Redesigning a minibinder for an ABC transporter domain-containing protein

The target is an ABC transporter domain-containing protein, shown here as what may be a single domain: MTTTTATSPVLEASGVTMRFGGLTAVRSVDLTVNSGEIVGLIGPNGAGKTTFFNCLTGLYIPTEGKVSYKGTVLPPKPHLVTNAGIARTFQNIRLFANMTVLENVLVGRHTRTKEGLWSALLRGPGFRKAETASRERAMELLEFIGLAHKADHLARNLPYGEQRKLEIARALASDPGLLLLDEPTAGMNPQETRATEELVFAIRDQGIAVLVIEHDMRFIFNLCDRVACLVQGEKLVEGTSDVVQGDERVIAAYLGTPFEGAPGDEEVAEVEAAESGSGAQGTTSKEGSAQ

The starting minibinder is: GLKLIIKLADAIIEEVEENPNAQDVKSDLEEIKDELEDVDEDDDEELKKIIKKLEKVLKKLEKKDDIESSLIYLYVEILINMIEEEI

Co-folded model of the target and the binder:
């Protein structure tokens, strides 16, 4: 007998809208991510991708709509989203530069989650056994990303691509059910990009759902089971890599061809740049970039 | 050990220094770091007092609505968890 289990999505964004004054940066976006799935979110600059991620992680309170994780509506605070079991890397590397590689991952092991995998490991006898398990898990994560041999190195001395992998390992240290990756290949050469692809597949193979935003179309279409394309704050199309890659509207959006309902793309891009922490070099007005 | 805890406190202070919206917790965190540097790691009562001071820092950060303050909140919460494991 084939048991039809109704699979609830791990992540469900329903009607998510985000306004900044008169600008609607994200308009009624629906997105789901299922267990064991890698979902990609693409779109041209100014499409609302980073704003949408910030709504998913509680950095922004959506003006309308809801975000649910494993059937529970998420509160709009990042620490509460992390407690629910969602981990996120940021576009900018936020390593603790004066800590070793191992110490960076150990810090991530102290993130409290309600899913309780970390707490379940601590139910055993004695605090010393829990500390040993935490260090053993941290070393397993370093082996998993290929950095165990550098465990005692300072994080700031790693090459750029390895710093990005370390940030992923620190996020994984909370034992999340969902990992959000914000442009994980930004600034990488092709060898580093391929290594990141392999790492994301290995993460998915452990049963962790993944949602990734990226500008690199080849990375996204090689990696993702499903892809959603945002244009001017709205979801244009969603489907398999083949469906999205072949959609003429997607192609047109990346070539800069305007289509109906094109609001102020420059203002959305300014908001997204400020949100990513990439520096406010894209504006001359300090008031316009202060968020 | 307390060595990693102190390193994290230092990193958090560096993040606070660059965040205009979190300047009201900077001196609190510097005082807490100084206390962490002097405390005997076996002095559970002093560690509990430090945790209470960090919980007051969390309350100040919780009232803020900028992204950087929310991330600092997460790191202070991790710091509390690490200190609790020393007790």
């Amino acid at each position: 007998m084939t048991t039809t289990t109704a699979t609830s999505p791990v992540l469900e964004a329903s009607g998510v809208t985000m306004r900044f004054g008169g600008l609607t940066a994200v308009r009624s976006v629906d997105l789901t991510v299922n267990s064991g799935e890698i979902v990609g979110l693409i779109g041209p600059n100014g499409a609302g991708k980073t704003t949408f991620f910030n709504c998913l992680t509680g950095l922004y309170i959506p003006t309308e709509g809801k975000v649910s994780y494993k059937g529970t509506v998420l509160p709009p605070k990042p620490h509460l989203v992390t407690n629910a079991g969602i981990a996120r890397t940021f576009q900018n590397i936020r390593l603790f530069a004066n800590m070793t590689v191992l110490e960076n991952v150990l810090v991530g092991r102290h993130t409290r989650t309600k899913e309780g995998l970390w707490s379940a490991l601590l139910r055993g006898p004695g605090f010393r056994k829990a500390e040993t398990a935490s260090r053993e898990r941290a070393m397993e994560l370093l082996e998993f990303i290929g950095l165990a041999h550098k465990a005692d190195h300072l994080a700031r001395n790693l090459p750029y691509g390895e710093q990005r992998k370390l940030e992923i390992a620190r996020a994984l240290a909370s034992d999340p059910g969902l990992l959000l990756l914000d442009e994980p290949t930004a600034g990488m050469n092709p060898q580093e990009t391929r290594a990141t692809e392999e790492l994301v597949f290995a993460i998915r193979d452990q049963g962790i759902a993944v949602l990734v935003i990226e500008h690199d179309m080849r990375f996204i279409f090689n990696l993702c089971d499903r892809v959603a394309c945002l244009v001017q704050g709205e979801k244009l199309v969603e489907g398999t890599s083949d469906v999205v890659q072949g959609d003429e509207r997607v192609i047109a959006a990346y070539l800069g061809t305007p289509f109906e309902g094109a609001p102020g793309d420059e203002e959305v891009a300014e908001v997204e740049a400020a949100e990513s922490g990439s520096g406010a070099q894209g504006t001359t007005s300090k008031e316009g970039s202060a968020q | 050990g307390l060595k990693l805890i102190i390193k994290l406190a230092d990193a958090i202070i560096e993040e606070v220094e660059e965040n205009p919206n979190a300047q009201d917790v900077k001196s609190d965190l510097e005082e807490i770091k100084d206390e962490l540097e002097d405390v005997d790691e076996d002095d559970d009562e002093e560690l509990k007092k430090i945790i209470k001071k960090l919980e007051k820092v969390l309350k100040k950060l919780e009232k803020k609505d900028d992204i950087e303050s929310s991330l600092i909140y997460l790191y202070v919460e991790i710091l509390i968890n690490m200190i609790e494991e020393e007790i």

All structures and changes in binding described here come from computation, and none has been checked by measurement.

The first variant combines L4M, E62L, L74R and E77D, and it underperforms the starting design in silico. In the binder's first helix, M4 still meets the target's M99 and E103 but trades V107 for L106. In the fourth helix, L74 lies against the target's H79 and T82, whereas R74 only grazes T82. D77 has no stable partner, and L62 hardly reaches the target. The binder shifts and loses the salt bridge from its E84 to the target's R112. A charge replacing a nonpolar contact at 74 is a plausible cost, but the four effects cannot be separated. The starting design remains the template, the best design so far on which each variant is built.

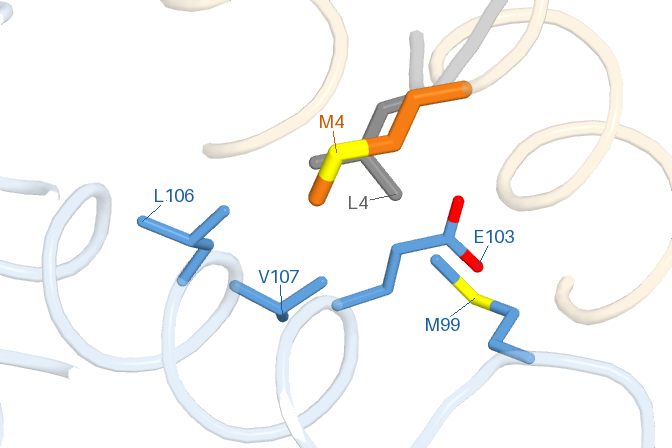
L4M near the target's M99, E103, L106 and V107, with the old side chain in gray, the new one in orange and target residues in blue. The close-ups each come from a single predicted structure, whose polar contacts are dashed; the description keeps to bonds found in a majority of the models.

Next comes S70K alone, and computed binding goes up. The serine, in the fourth helix, touches only the target's P78. Lysine keeps that contact, lies along the target's L59 and hydrogen bonds to its backbone. The likely advantage is reach: a long carbon chain can cover nonpolar surface while delivering an amino group to an exposed carbonyl. This variant becomes the template.

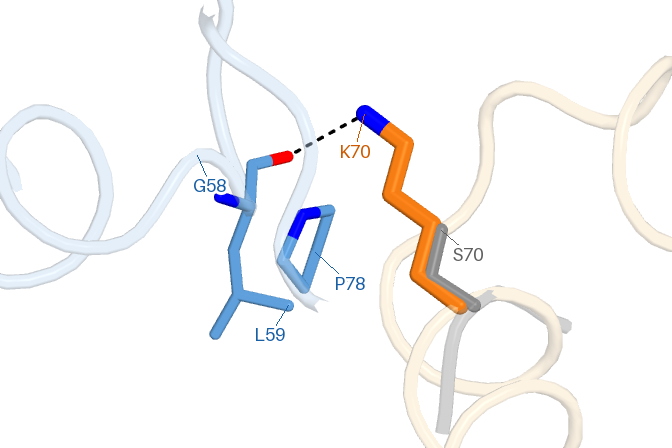
S70K with the target's G58, L59 and P78.

With E18Y, Y75F, E77Q and N81Y together, the predicted effect is strongly negative. Y18 settles against the target's R94, F75 adds the target's I93 to its neighbors L95 and F96, and Q77 stays beside H79. However, N81's hydrogen bond to the backbone of the target's H110 disappears as Y81 rests on T113 instead. The binder's I67 and I78 also lose the target's L59 and V107, respectively. The new aromatic contacts may not make up for these losses, and the template is unchanged.

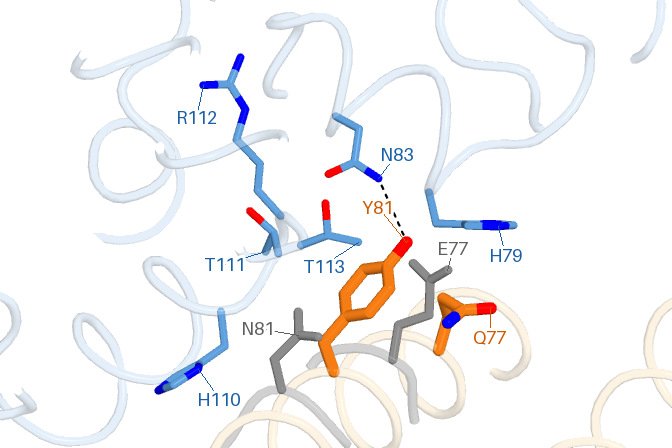
N81Y and E77Q with target residues including H79, H110 and T113.

E86K, near the end of the fourth helix, leaves computed binding about where it was. The glutamate sits close to the target's E131, a like charge, and lysine turns that pairing into a salt bridge, while the binder's E77 loses touch with the target's H79. Salt bridges at the rim of an interface often yield little because water competes for both partners. The substitution is not kept.

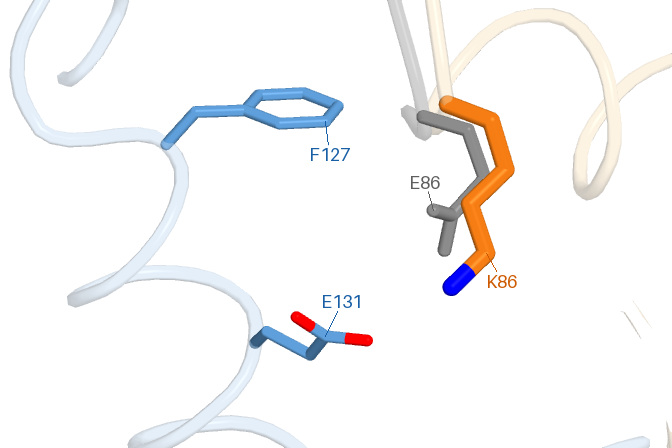
E86K beside the target's F127 and E131.

E86V also makes no appreciable difference in silico. Valine removes the like charge near the target's E131 and forms no lasting contact of its own. Since neither reversing nor removing the charge helps, the original repulsion is probably weak. The template keeps E86.

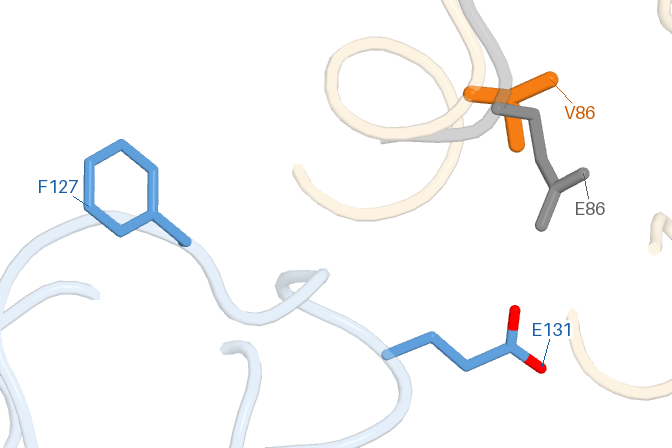
E86V beside the target's F127 and E131.

Computed binding goes down when K7Q, A11I, E68Q and E77Y are combined. In the first helix, Q7 retains the target's M99 but gives up lysine's salt bridge to E103, and I11 contacts F96 where alanine met L95. Y77 remains at the target's H79, and position 68 has no steady partner either way. The binder's E14 gains a salt bridge to the target's R94, but its L8, L74 and I78 lose M99, P78 and V107, respectively. The broken K7 pairing and looser packing could both contribute, and none of these substitutions is carried forward.

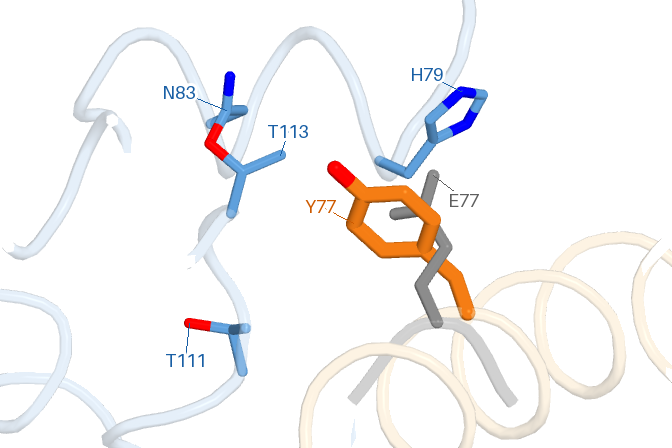
E77Y with the target's H79, N83, T111 and T113.

Y73Q performs about as well as the template in silico. Tyrosine in this fourth-helix position rests against the target's H79, while glutamine finds no steady partner. The binder's L74 and I78 also slip away from the target's P78 and V107. Those contacts appear dispensable here, but with no predicted gain, Y73 stays.

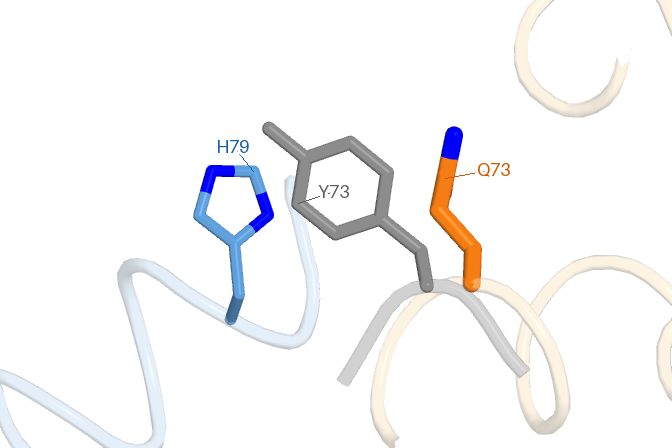
Y73Q next to the target's H79.

The combination of E68Q, K70Y, N81H and E84R underperforms by a wide margin in silico. Y70 still covers the target's L59 and P78 but lacks lysine's backbone hydrogen bond. H81 likewise touches the target's H110 without asparagine's bond to its backbone. Q68 merely brushes the target's R94, and R84 has no stable contact. The binder moves, and its L4, L8 and L71 each shed a nonpolar neighbor. The backbone bonds may help hold the fourth helix in register, though no substitution is isolated here. The variant is dropped.

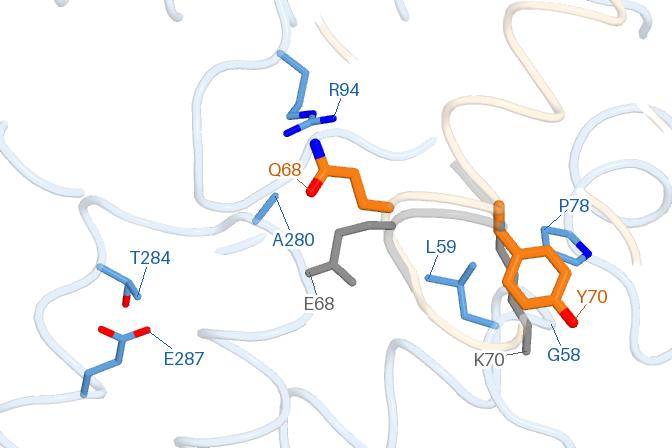
K70Y and E68Q with target residues including G58, L59, P78 and R94.

For Y73V, the predicted effect is negative. Valine hardly reaches the target's H79, and a salt bridge from the binder's E62 to the target's K77 is lost. Losing H79 cannot be the whole explanation, because glutamine loses it without a penalty. The salt bridge may matter, as may the poorer fit of a beta-branched residue in a helix. The template again keeps tyrosine.

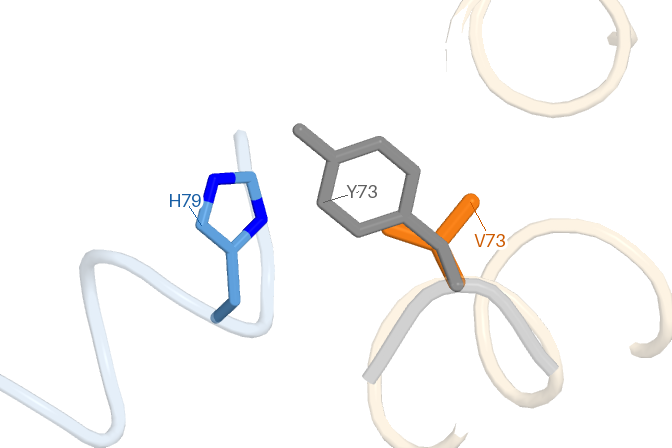
Y73V next to the target's H79.

E18L, Y73R, Y75K and E86Y together have an essentially neutral predicted effect. R73 stays against the target's H79 and adds a hydrogen bond to it, while K75 keeps the target's F96 but loses L95. Neither L18 nor Y86 engages the target steadily, and the binder's L74 loses P78. Gains and losses may cancel, or these positions may simply tolerate such changes. Nothing is carried forward.

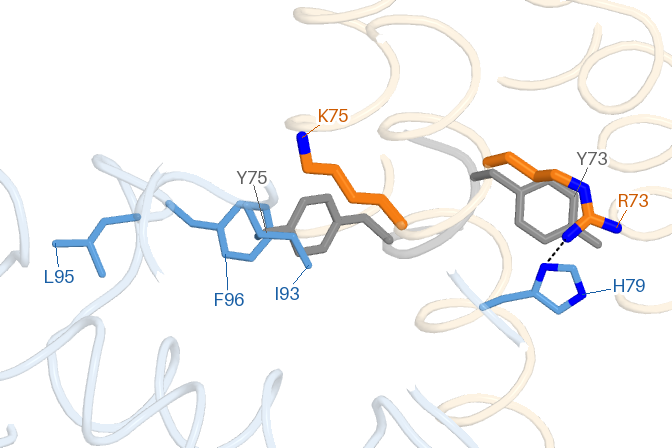
Y75K and Y73R with the target's H79, I93, L95 and F96.

Computed binding is essentially unchanged by D42R. This residue sits in a binder loop and has no steady contact with the target as either aspartate or arginine, which probably explains why the charge reversal does so little. The template stays as it is.

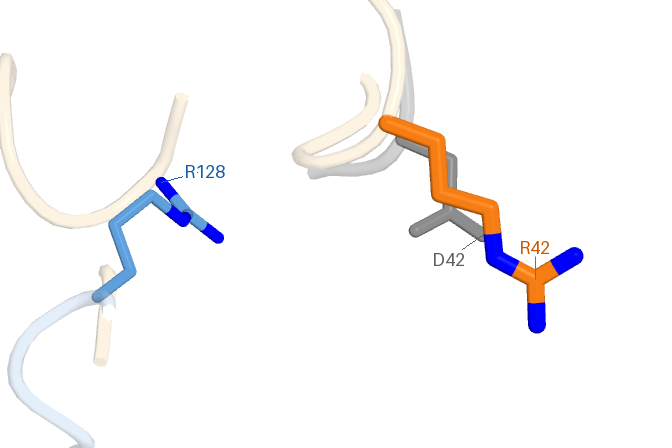
D42R and the target's R128.

A variant carrying I67A, K70R, E77Q and E86K outperforms the template in silico. Where lysine bonds only to the backbone of the target's L59, R70 hydrogen bonds to the backbones of G58, L59 and P76, and it adds I61 to its nonpolar neighbors L59 and P78. Arginine's flat guanidinium group is well suited to bridging several carbonyls. A67 keeps the target's Y60 but releases L59, possibly making room for it. Q77 stays at the target's H79, K86 has no steady partner this time, and the binder's L71 and I78 lose L59 and V107, respectively. R70 is the most tempting explanation, but it is never tested alone. All four substitutions enter the template.

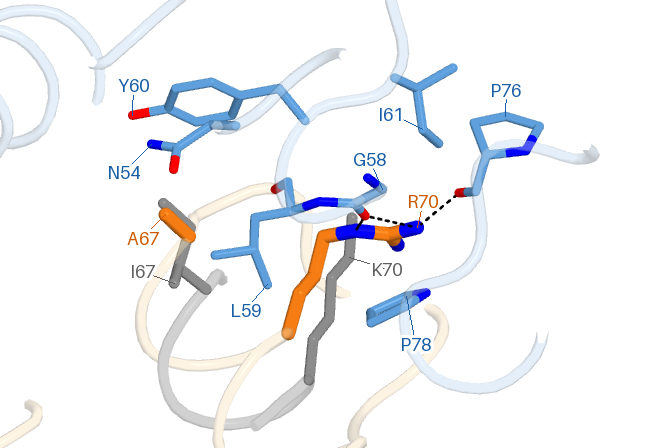
K70R and I67A with target residues including G58, L59, Y60, I61, P76 and P78.

L4W, A11M, E15Y and L74N send computed binding sharply down. W4 keeps leucine's partners and adds the target's L106 and H110, while M11 exchanges L95 for F96 and N98. Y15 gives up glutamate's hydrogen bond to the target's N92 for one to the L95 backbone, and also touches F96. N74 retains the target's P78 and H79. The contacts alone do not explain the drop. Bulky residues may crowd the first helix, or polar asparagine may be a poor stand-in for leucine. The template is retained.

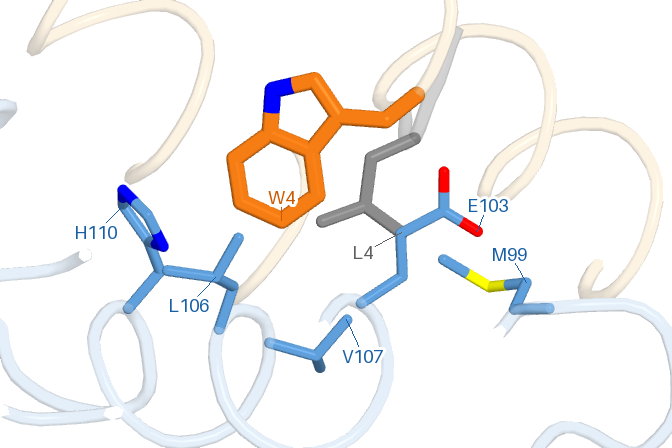
L4W with the target's M99, E103, L106, V107 and H110.

For L4H, D66E, R70Y and I78M, the predicted effect is large and negative. H4 loses leucine's hold on the target's M99, E103 and V107. Y70 touches the target's T57, L59, P78 and F90, but arginine's backbone bonds are gone. The loop residue E66 only skims the target's L59, and M78 adds V107 to its neighbors H110 and T111. The binder shifts, gaining hydrogen bonds from its Y73 and Y75 while its L8 and A67 lose the target's M99 and Y60. Both helices may have lost an anchor, and the variant is set aside.

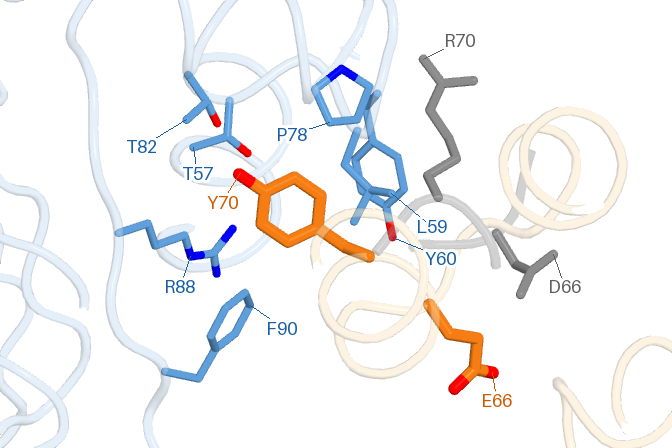
R70Y and D66E with target residues including T57, L59, P78 and F90.

The best design overall carries I67A, S70R, E77Q and E86K relative to the start, which it far outperforms in silico, and its interface is predicted with confidence: GLKLIIKLADAIIEEVEENPNAQDVKSDLEEIKDELEDVDEDDDEELKKIIKKLEKVLKKLEKKDDAESRLIYLYVQILINMIEEKI

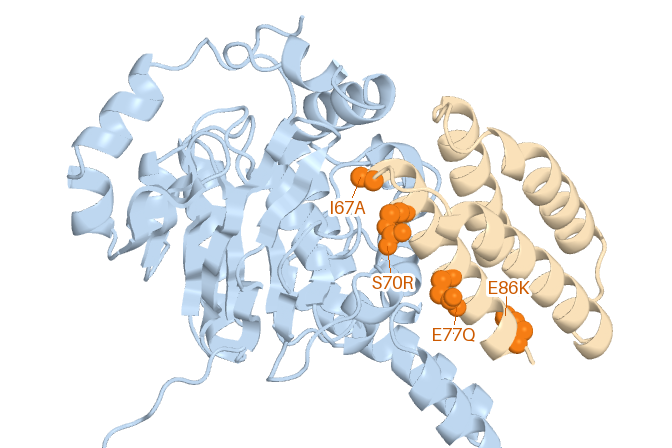
The final complex, with the target in pale blue, the binder in pale orange and side chains that differ from the start as orange spheres.

The predictions favor a long, positively charged hydrogen bond donor at binder position 70, reaching the backbone around the target's L59. Lysine helps on its own, and arginine appears in the best design alongside a small A67. Further along that helix, the modelled interface rests on nonpolar L71, L74, I78 and M82, with Y75 against the target's L95 and F96, and polar N81 and E85 bonding to H110. In the first helix, it uses L4 and L8 around the target's M99, a small A11, K7 paired with E103, and E15 bonded to N92.

The predictions argue against valine at 73. With less certainty, since these substitutions come only in groups, they also disfavor tyrosine at 70, rings at 81, polar residues at 74 and replacing L4. Changing the charge at 42 or 86 alone brings no computed benefit. Overall, the favored binder combines snug nonpolar packing with hydrogen bonds to the target's backbone, and added bulk is no substitute in the models.